# Fitting a nanobody to an acidic, partly aromatic surface

How can a binder cover exposed aromatic rings when they sit among carboxylates that are costly to pull out of water? That was the problem posed by this site on a DUF4176 domain-containing protein from Lactococcus, where strands bearing tyrosine, phenylalanine and leucine lay beside glutamate-bearing loops. All structures and effects here were computed, and none was confirmed by experiment.

Target sequence: MSSEEKKLNYLALGSVILLEGGEKRLMIIGRKQISSESKKEFDYAGVLFPEGYQSSENLYLFNHADIQSIFQLGLVDNEELDYQSVLSE

Starting nanobody: EVQLVESGGGVVQPGGSLRLSCAASGFTFSRYRMYWYRQAAGIERELIASITKDGDTDYADSVKGRFTISRDNSENTMYLQMNSLRAEDTGLYYCVKGVGNAEVPGRNDYFLHWGQGTLVTVSS

Predicted structure:
Amino acid sequence: MSSEEKKLNYLALGSVILLEGGEKRLMIIGRKQISSESKKEFDYAGVLFPEGYQSSENLYLFNHADIQSIFQLGLVDNEELDYQSVLSE
Amino acid sequence: EVQLVESGGGVVQPGGSLRLSCAASGFTFSRYRMYWYRQAAGIERELIASITKDGDTDYADSVKGRFTISRDNSENTMYLQMNSLRAEDTGLYYCVKGVGNAEVPGRNDYFLHWGQGTLVTVSS
């Protein structure tokens, strides 16, 4: 167990959440995303719920610590569990 | 009610400086990423600077090195220091409240709260 002990498991794709101080819910569509603008890595990419993906101009990048509430978890099957190991590297 | 009130715009000669302010109210300012956008006539709104709730900043290439965004959470105010102004900097400058502390790509039509804007004119 290393400095990554504080890093939580990633939420599954399709999870619906509300950010701290946020006004609209987001649906997670990506994990470990790098912003082309800031070059910073974020835990998640999300789109507005229920609008969904419309273009790259409507993506929200945020970290797990920014999440206030989880309304729905996405699908967690064996493929997702296997991929969680890749995300945790 | 969310209010964002920009001030500090004006007419300035090339090479001059201006400092814009955005007074925020109606929300917990310290929890939000904030933005400055600008719009010149006939051009789409351009994201020029952002600042996270913790004070981390980012800038468009067109203003990097000349503009500085800052915030004072105790005064619920965001600032834009604009130095070495050019004719191309002329436009209407908007203060924009983010969605929590999330980073959004350049243009984002889902921002709900924009100020009315303050006009900056750089003329020779």
């Amino acid at each position: 167990m290393s400095s990554e002990e504080k890093k939580l498991n990633y939420l599954a794709l399709g999870s619906v959440i509300l950010l701290e101080g946020g006004e609209k819910r987001l649906m997670i569509i990506g994990r470990k995303q790098i912003s082309s603008e800031s070059k910073k890595e974020f835990d998640y990419a999300g789109v507005l719920f229920p609008e969904g993906y419309q273009s790259s101009e409507n993506l929200y990048l945020f970290n797990h610590a920014d999440i206030q509430s989880i309304f729905q978890l996405g699908l967690v099957d064996n493929e997702e569990l296997d991929y969680q190991s890749v995300l945790s590297e | 009610e969310v209010q964002l009130v920009e001030s500090g715009g004006g007419v300035v000669q090339p090479g001059g400086s201006l400092r814009l302010s955005c007074a925020a109210s109606g929300f917990t300012f310290s929890r939000y990423r904030m933005y400055w956008y600008r719009q010149a006539a006939g051009i789409e709104r351009e994201l020029i600077a952002s600042i996270t709730k913790d004070g981390d900043t980012d800038y468009a290439d067109s203003v990097k090195g000349r503009f500085t965004i800052s915030r004072d959470n105790s005064e619920n105010t965001m600032y834009l220091q604009m130095n070495s102004l050019r004719a191309e900097d002329t436009g209407l400058y908007y203060c924009v409240k983010g969605v929590g502390n999330a980073e959004v790509p350049g243009r984002n039509d889902y921002f709900l709260h924009w100020g009315q804007g303050t006009l900056v004119t750089v003329s020779s």

Residues were numbered sequentially along each chain, without an antibody scheme. Each design was built on, and compared with, the best one so far, called the incumbent.

## 1. Y32->F

Y32->F, in CDR1, was predicted to strengthen binding and gave a new incumbent. The tyrosine had rested against target G21 and hydrogen-bonded to its backbone, whereas phenylalanine lay against target E20. The pose shifted, bringing binder V99 against target G21 and G22 and giving binder N101 a backbone hydrogen bond to target D66. Removing the hydroxyl may have let CDR3 settle more favorably.

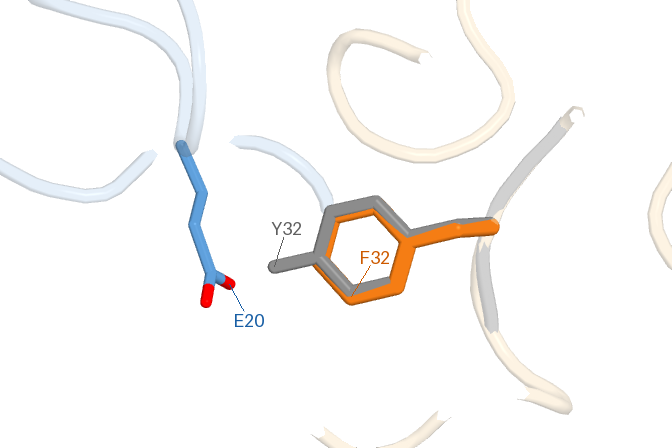
Y32->F is shown beside target E20, with the old binder laid onto the new pose, the old side chain gray, the new one orange and the target blue. The close-ups each come from a single predicted structure, whose polar contacts are dashed; the text counts only contacts that most of the models share.

## 2. N108->D

Predicted binding was essentially unchanged by N108->D in CDR3, so the incumbent stayed. Asparagine had lacked a steady partner, while aspartate leaned on target Y60 and hydrogen-bonded to it. The cost of desolvating a carboxylate may have offset that gain.

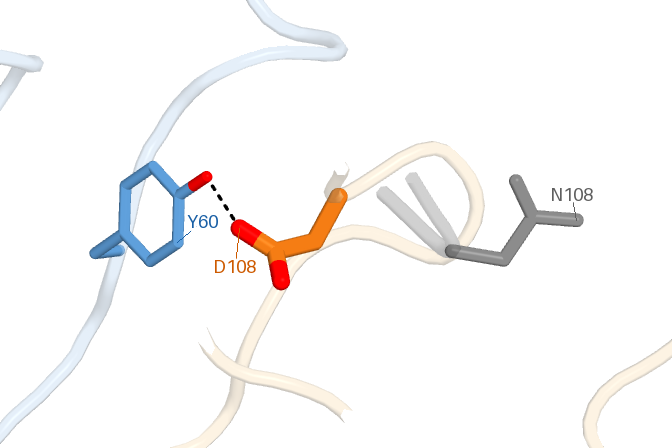
N108->D is shown with target Y60.

## 3. R33->A

The CDR1 mutation R33->A was predicted to weaken binding greatly and was dropped. Arginine had only grazed target F42, yet with alanine the nanobody could not be placed reliably. So faint a contact did not explain the loss.

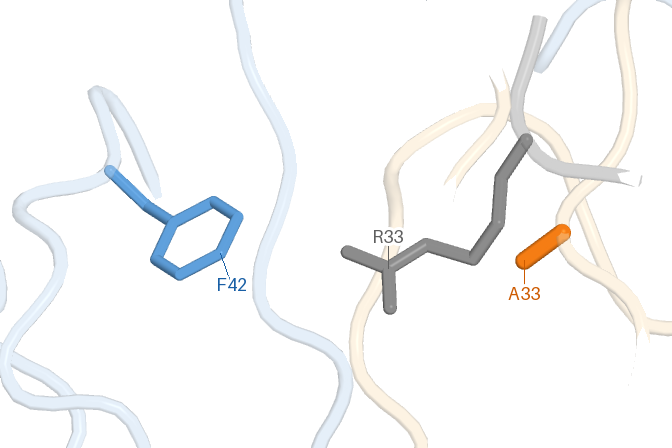
R33->A is shown near target F42.

## 4. F32->V + Y110->T

Together, F32->V + Y110->T were predicted to weaken binding, and neither was kept. In CDR3, Y110 had nestled against target G22, K24, L48 and Y60, with hydrogen bonds to the target backbone at E23 and K24. In the shifted pose, threonine had no lasting contact, and binder V32 only skimmed target E20 and G21. Losing either ring could have been responsible.

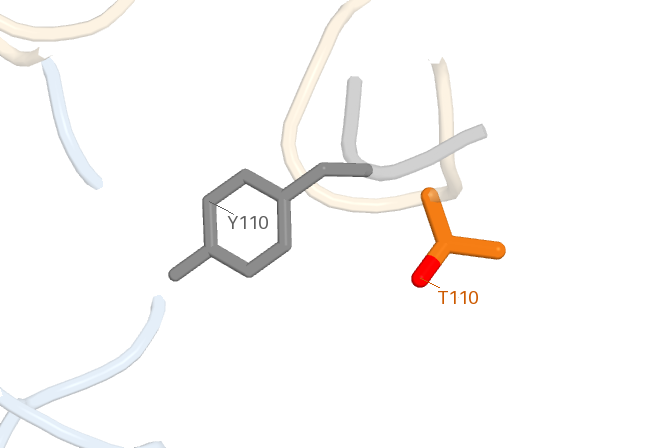
Y110->T is shown with no target residue close enough to draw.

## 5. R33->F

With R33->F, binding was predicted to weaken sharply, and the incumbent remained. No reliable pose emerged. A ring might seem a natural partner for target F42, which arginine had brushed, but aromatic bulk apparently could not replace whatever arginine supplied.

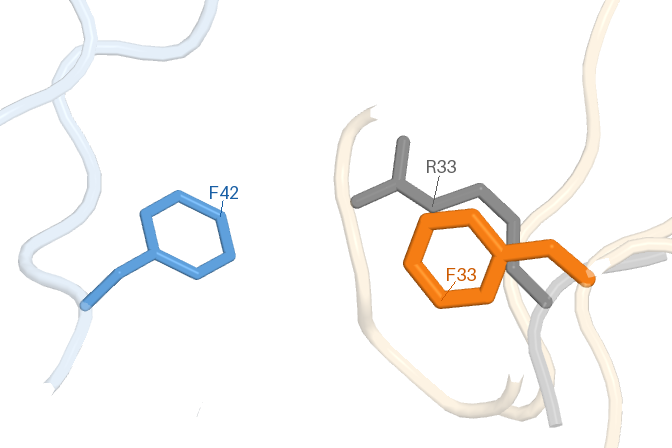
R33->F is shown near target F42.

## 6. D109->F + Y110->R

The CDR3 pair D109->F + Y110->R was predicted to weaken binding greatly and was discarded. D109 had scarcely reached target E23, while Y110 had been extensively engaged. The pose moved, and neither replacement found a steady partner. Losing the tyrosine's contacts was a plausible cause, though the mutations were not tested separately.

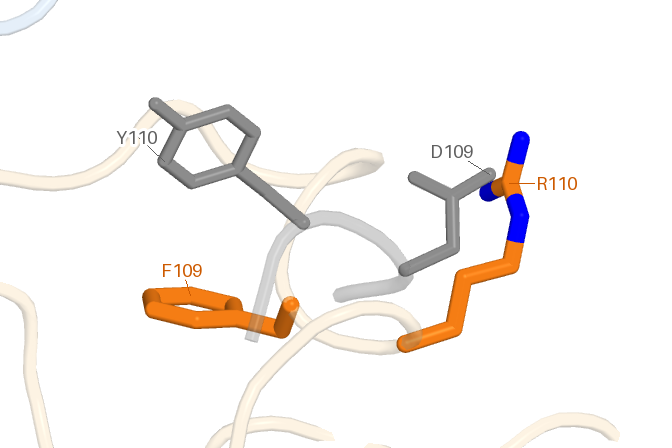
D109->F + Y110->R is shown with no target residue within drawing range.

## 7. G98->K + Y110->D

G98->K + Y110->D, both in CDR3, were predicted to weaken binding severely and were left behind. The complex had no trustworthy pose. Lysine may have crowded the spot where glycine had skirted target E20 and G21, or aspartate may have been repelled near target E23 while forfeiting the tyrosine's packing.

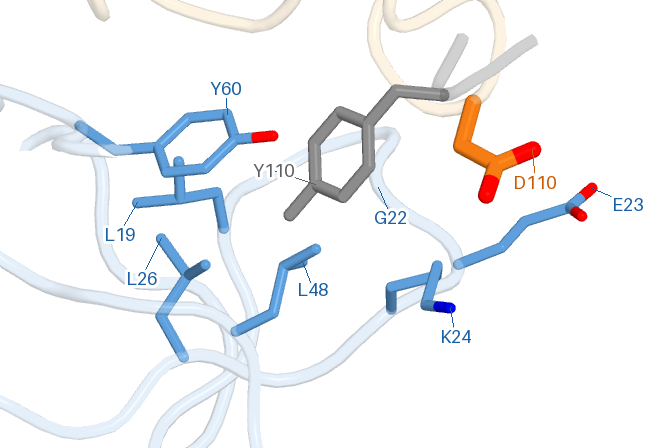
Y110->D is shown among target residues including G22, E23, K24, L48 and Y60.

## 8. D109->R

The charge reversal D109->R was predicted to strengthen binding, and this design became the incumbent. Aspartate had hovered at the edge of target E23, another acid, whereas arginine formed a salt bridge with target E37. Better charge pairing probably helped. The pose also shifted: binder R31, F32 and N108 gained packing against target E20, G21 and Y60, respectively, while binder V99 and Y110 eased away from target G22.

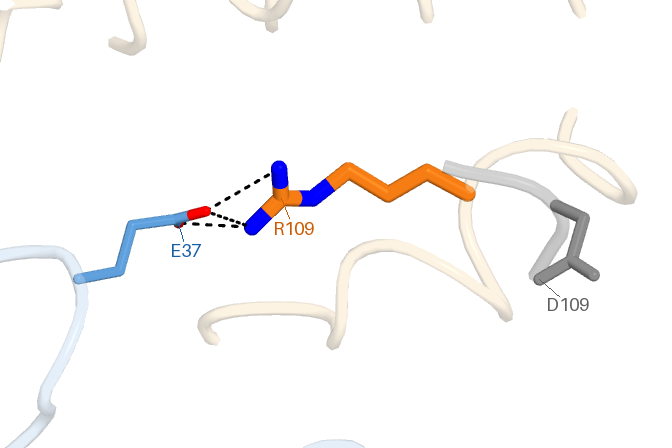
D109->R is shown with target E37.

## 9. N101->L

N101->L, in CDR3, was predicted to weaken binding greatly and was not retained. Asparagine had made only glancing contact with target E20 and D66, and leucine gave no dependable pose. A greasy side chain may have been unwelcome beside these acids, although the contacts alone did not establish that.

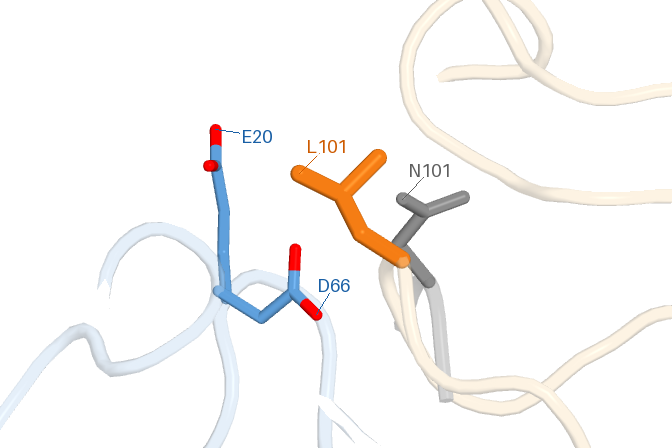
N101->L is shown with target E20 and D66.

## 10. R31->E

In CDR1, R31->E was predicted to weaken binding sharply, leaving the incumbent in place. Arginine had lain against target E20 and formed a salt bridge with it. Glutamate still packed there but put two negative charges together, probably turning attraction into repulsion.

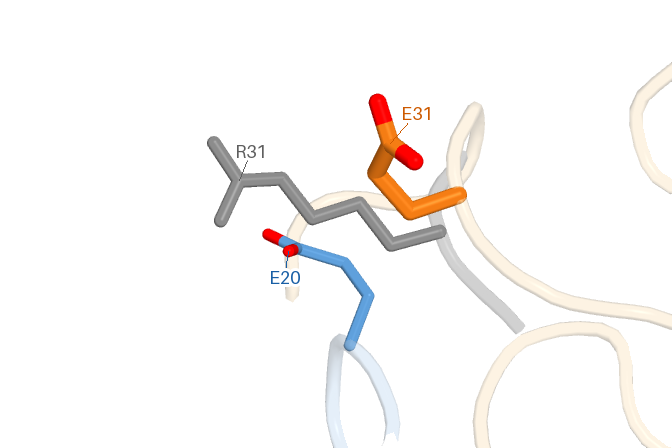
R31->E is shown beside target E20.

## 11. V104->G

Binding was predicted to weaken greatly with V104->G in CDR3, so valine stayed. It had rested on target Y60, whereas glycine hardly reached target L59 or Y60. Despite new contacts elsewhere, binder P105 lost its packing against target L59, and binder R109 lost its bridge to target E37. Valine may therefore have both covered the ring and steadied the loop.

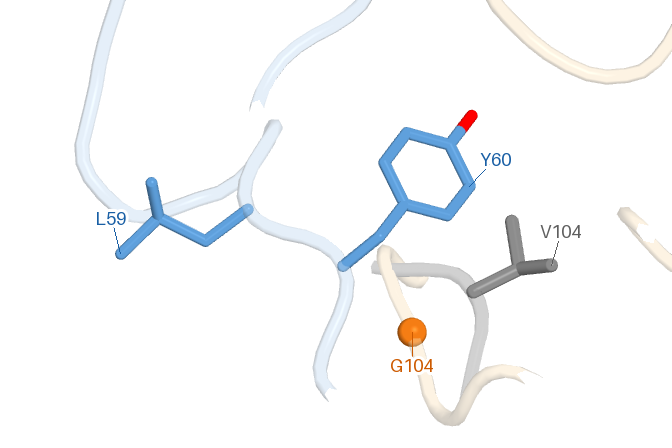
V104->G is shown with target L59 and Y60.

## 12. V99->S

The CDR3 mutation V99->S was predicted to weaken binding and was set aside. Valine had pressed against target Y60, while serine merely brushed that ring and target L19, G21, G22 and E23. The smaller, polar side chain probably filled this space less well.

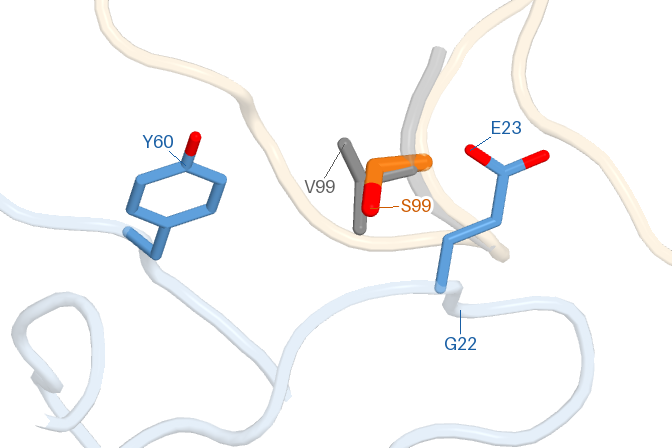
V99->S is shown with target G22, E23 and Y60.

## 13. R33->V

R33->V was predicted to weaken binding severely and was also dropped. Like alanine and phenylalanine, valine left the pose unresolved. Arginine's light touch on target F42 explained none of these results. It may have supported the nanobody's own loops or contributed useful positive charge.

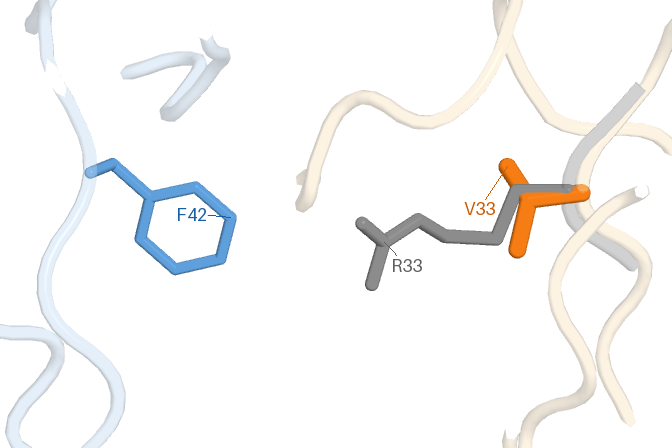
R33->V is shown near target F42.

## 14. R31->K

R31->K was predicted to weaken binding, so the incumbent held. Lysine preserved both the packing and the salt bridge with target E20, so the contacts did not account for the difference. The shape and hydrogen-bonding geometry of the side chain may have mattered alongside its charge.

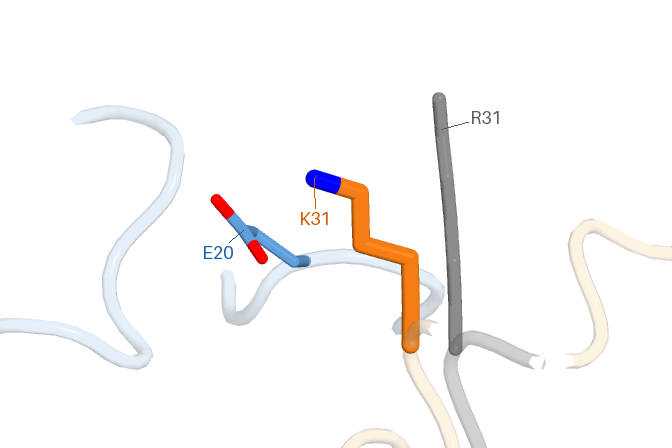
R31->K is shown beside target E20.

## 15. G100->A

Adding a methyl group to CDR3 through G100->A was predicted to strengthen binding, and the mutation was carried forward. Glycine had only skimmed target E20, G21 and G22. Alanine fitted against target E20 and D66, and its backbone hydrogen-bonded to that of E20. The methyl probably filled a small gap and may have restrained the loop in a suitable shape.

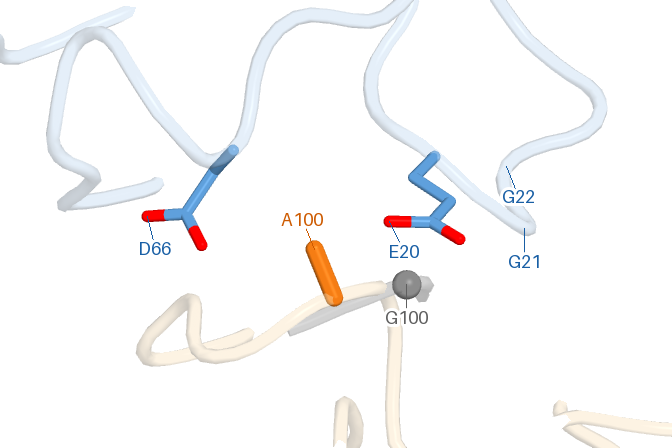
G100->A is shown with target E20, G21, G22 and D66.

## 16. R31->H + N108->D

In combination, R31->H + N108->D were predicted to strengthen binding, and both were kept. Histidine exchanged arginine's salt bridge to target E20 for a hydrogen bond and packing. Aspartate retained asparagine's packing against target Y60 and added a hydrogen bond. N108->D had been neutral in design 2, but in a different sequence and pose, so neither mutation could take sole credit.

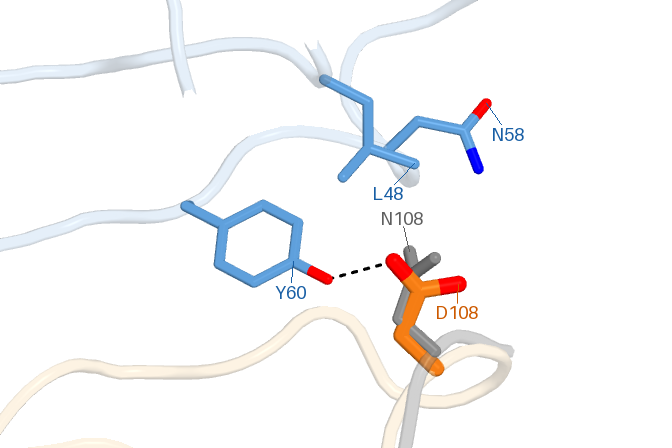
N108->D is shown with target L48, N58 and Y60.

## What the predictions favored

Design 16 was the best overall, carrying R31->H + Y32->F + G100->A + N108->D + D109->R. It was predicted to bind far more strongly than the starting nanobody, and its interface was modelled with confidence.

Final sequence: EVQLVESGGGVVQPGGSLRLSCAASGFTFSHFRMYWYRQAAGIERELIASITKDGDTDYADSVKGRFTISRDNSENTMYLQMNSLRAEDTGLYYCVKGVANAEVPGRDRYFLHWGQGTLVTVSS

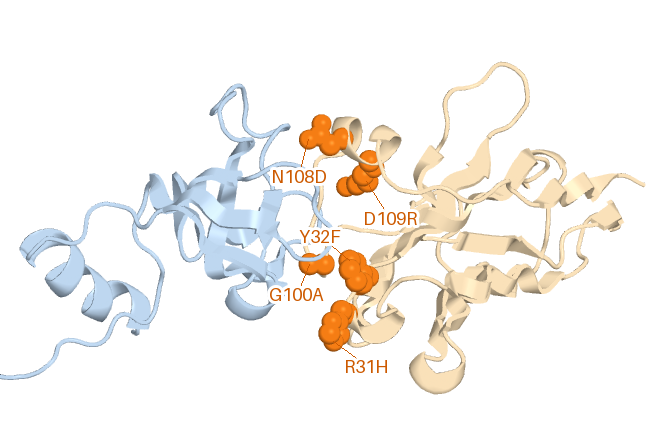
The whole final complex is shown with the target pale blue, the binder pale orange and the side chains that differ from the start as orange spheres.

Around target E20 and G21, the predictions favored phenylalanine at binder position 32, alanine at 100 and a hydrogen-bond donor at 31, either arginine or, better, histidine together with binder D108. Near target E37, they favored arginine at binder position 109.

Over the target's strands, they favored compact hydrophobic side chains. In the final model, binder V99 met target L19, and binder V104 covered target Y60. Binder A102 and P105 added packing, and binder E103 hydrogen-bonded to target S35, S38 and the L61 backbone, although these positions were never varied.

The predictions argued against glutamate or lysine at binder position 31, leucine at 101, shrinking V99 or V104, and nonpolar replacements for R33. Keeping binder Y110 also looked prudent, with less certainty, since it was only changed in pairs and was not among the final contacts. Overall, the modelled site preferred close nonpolar packing on its strands, bordered by well-placed donors and positive charge for its acids.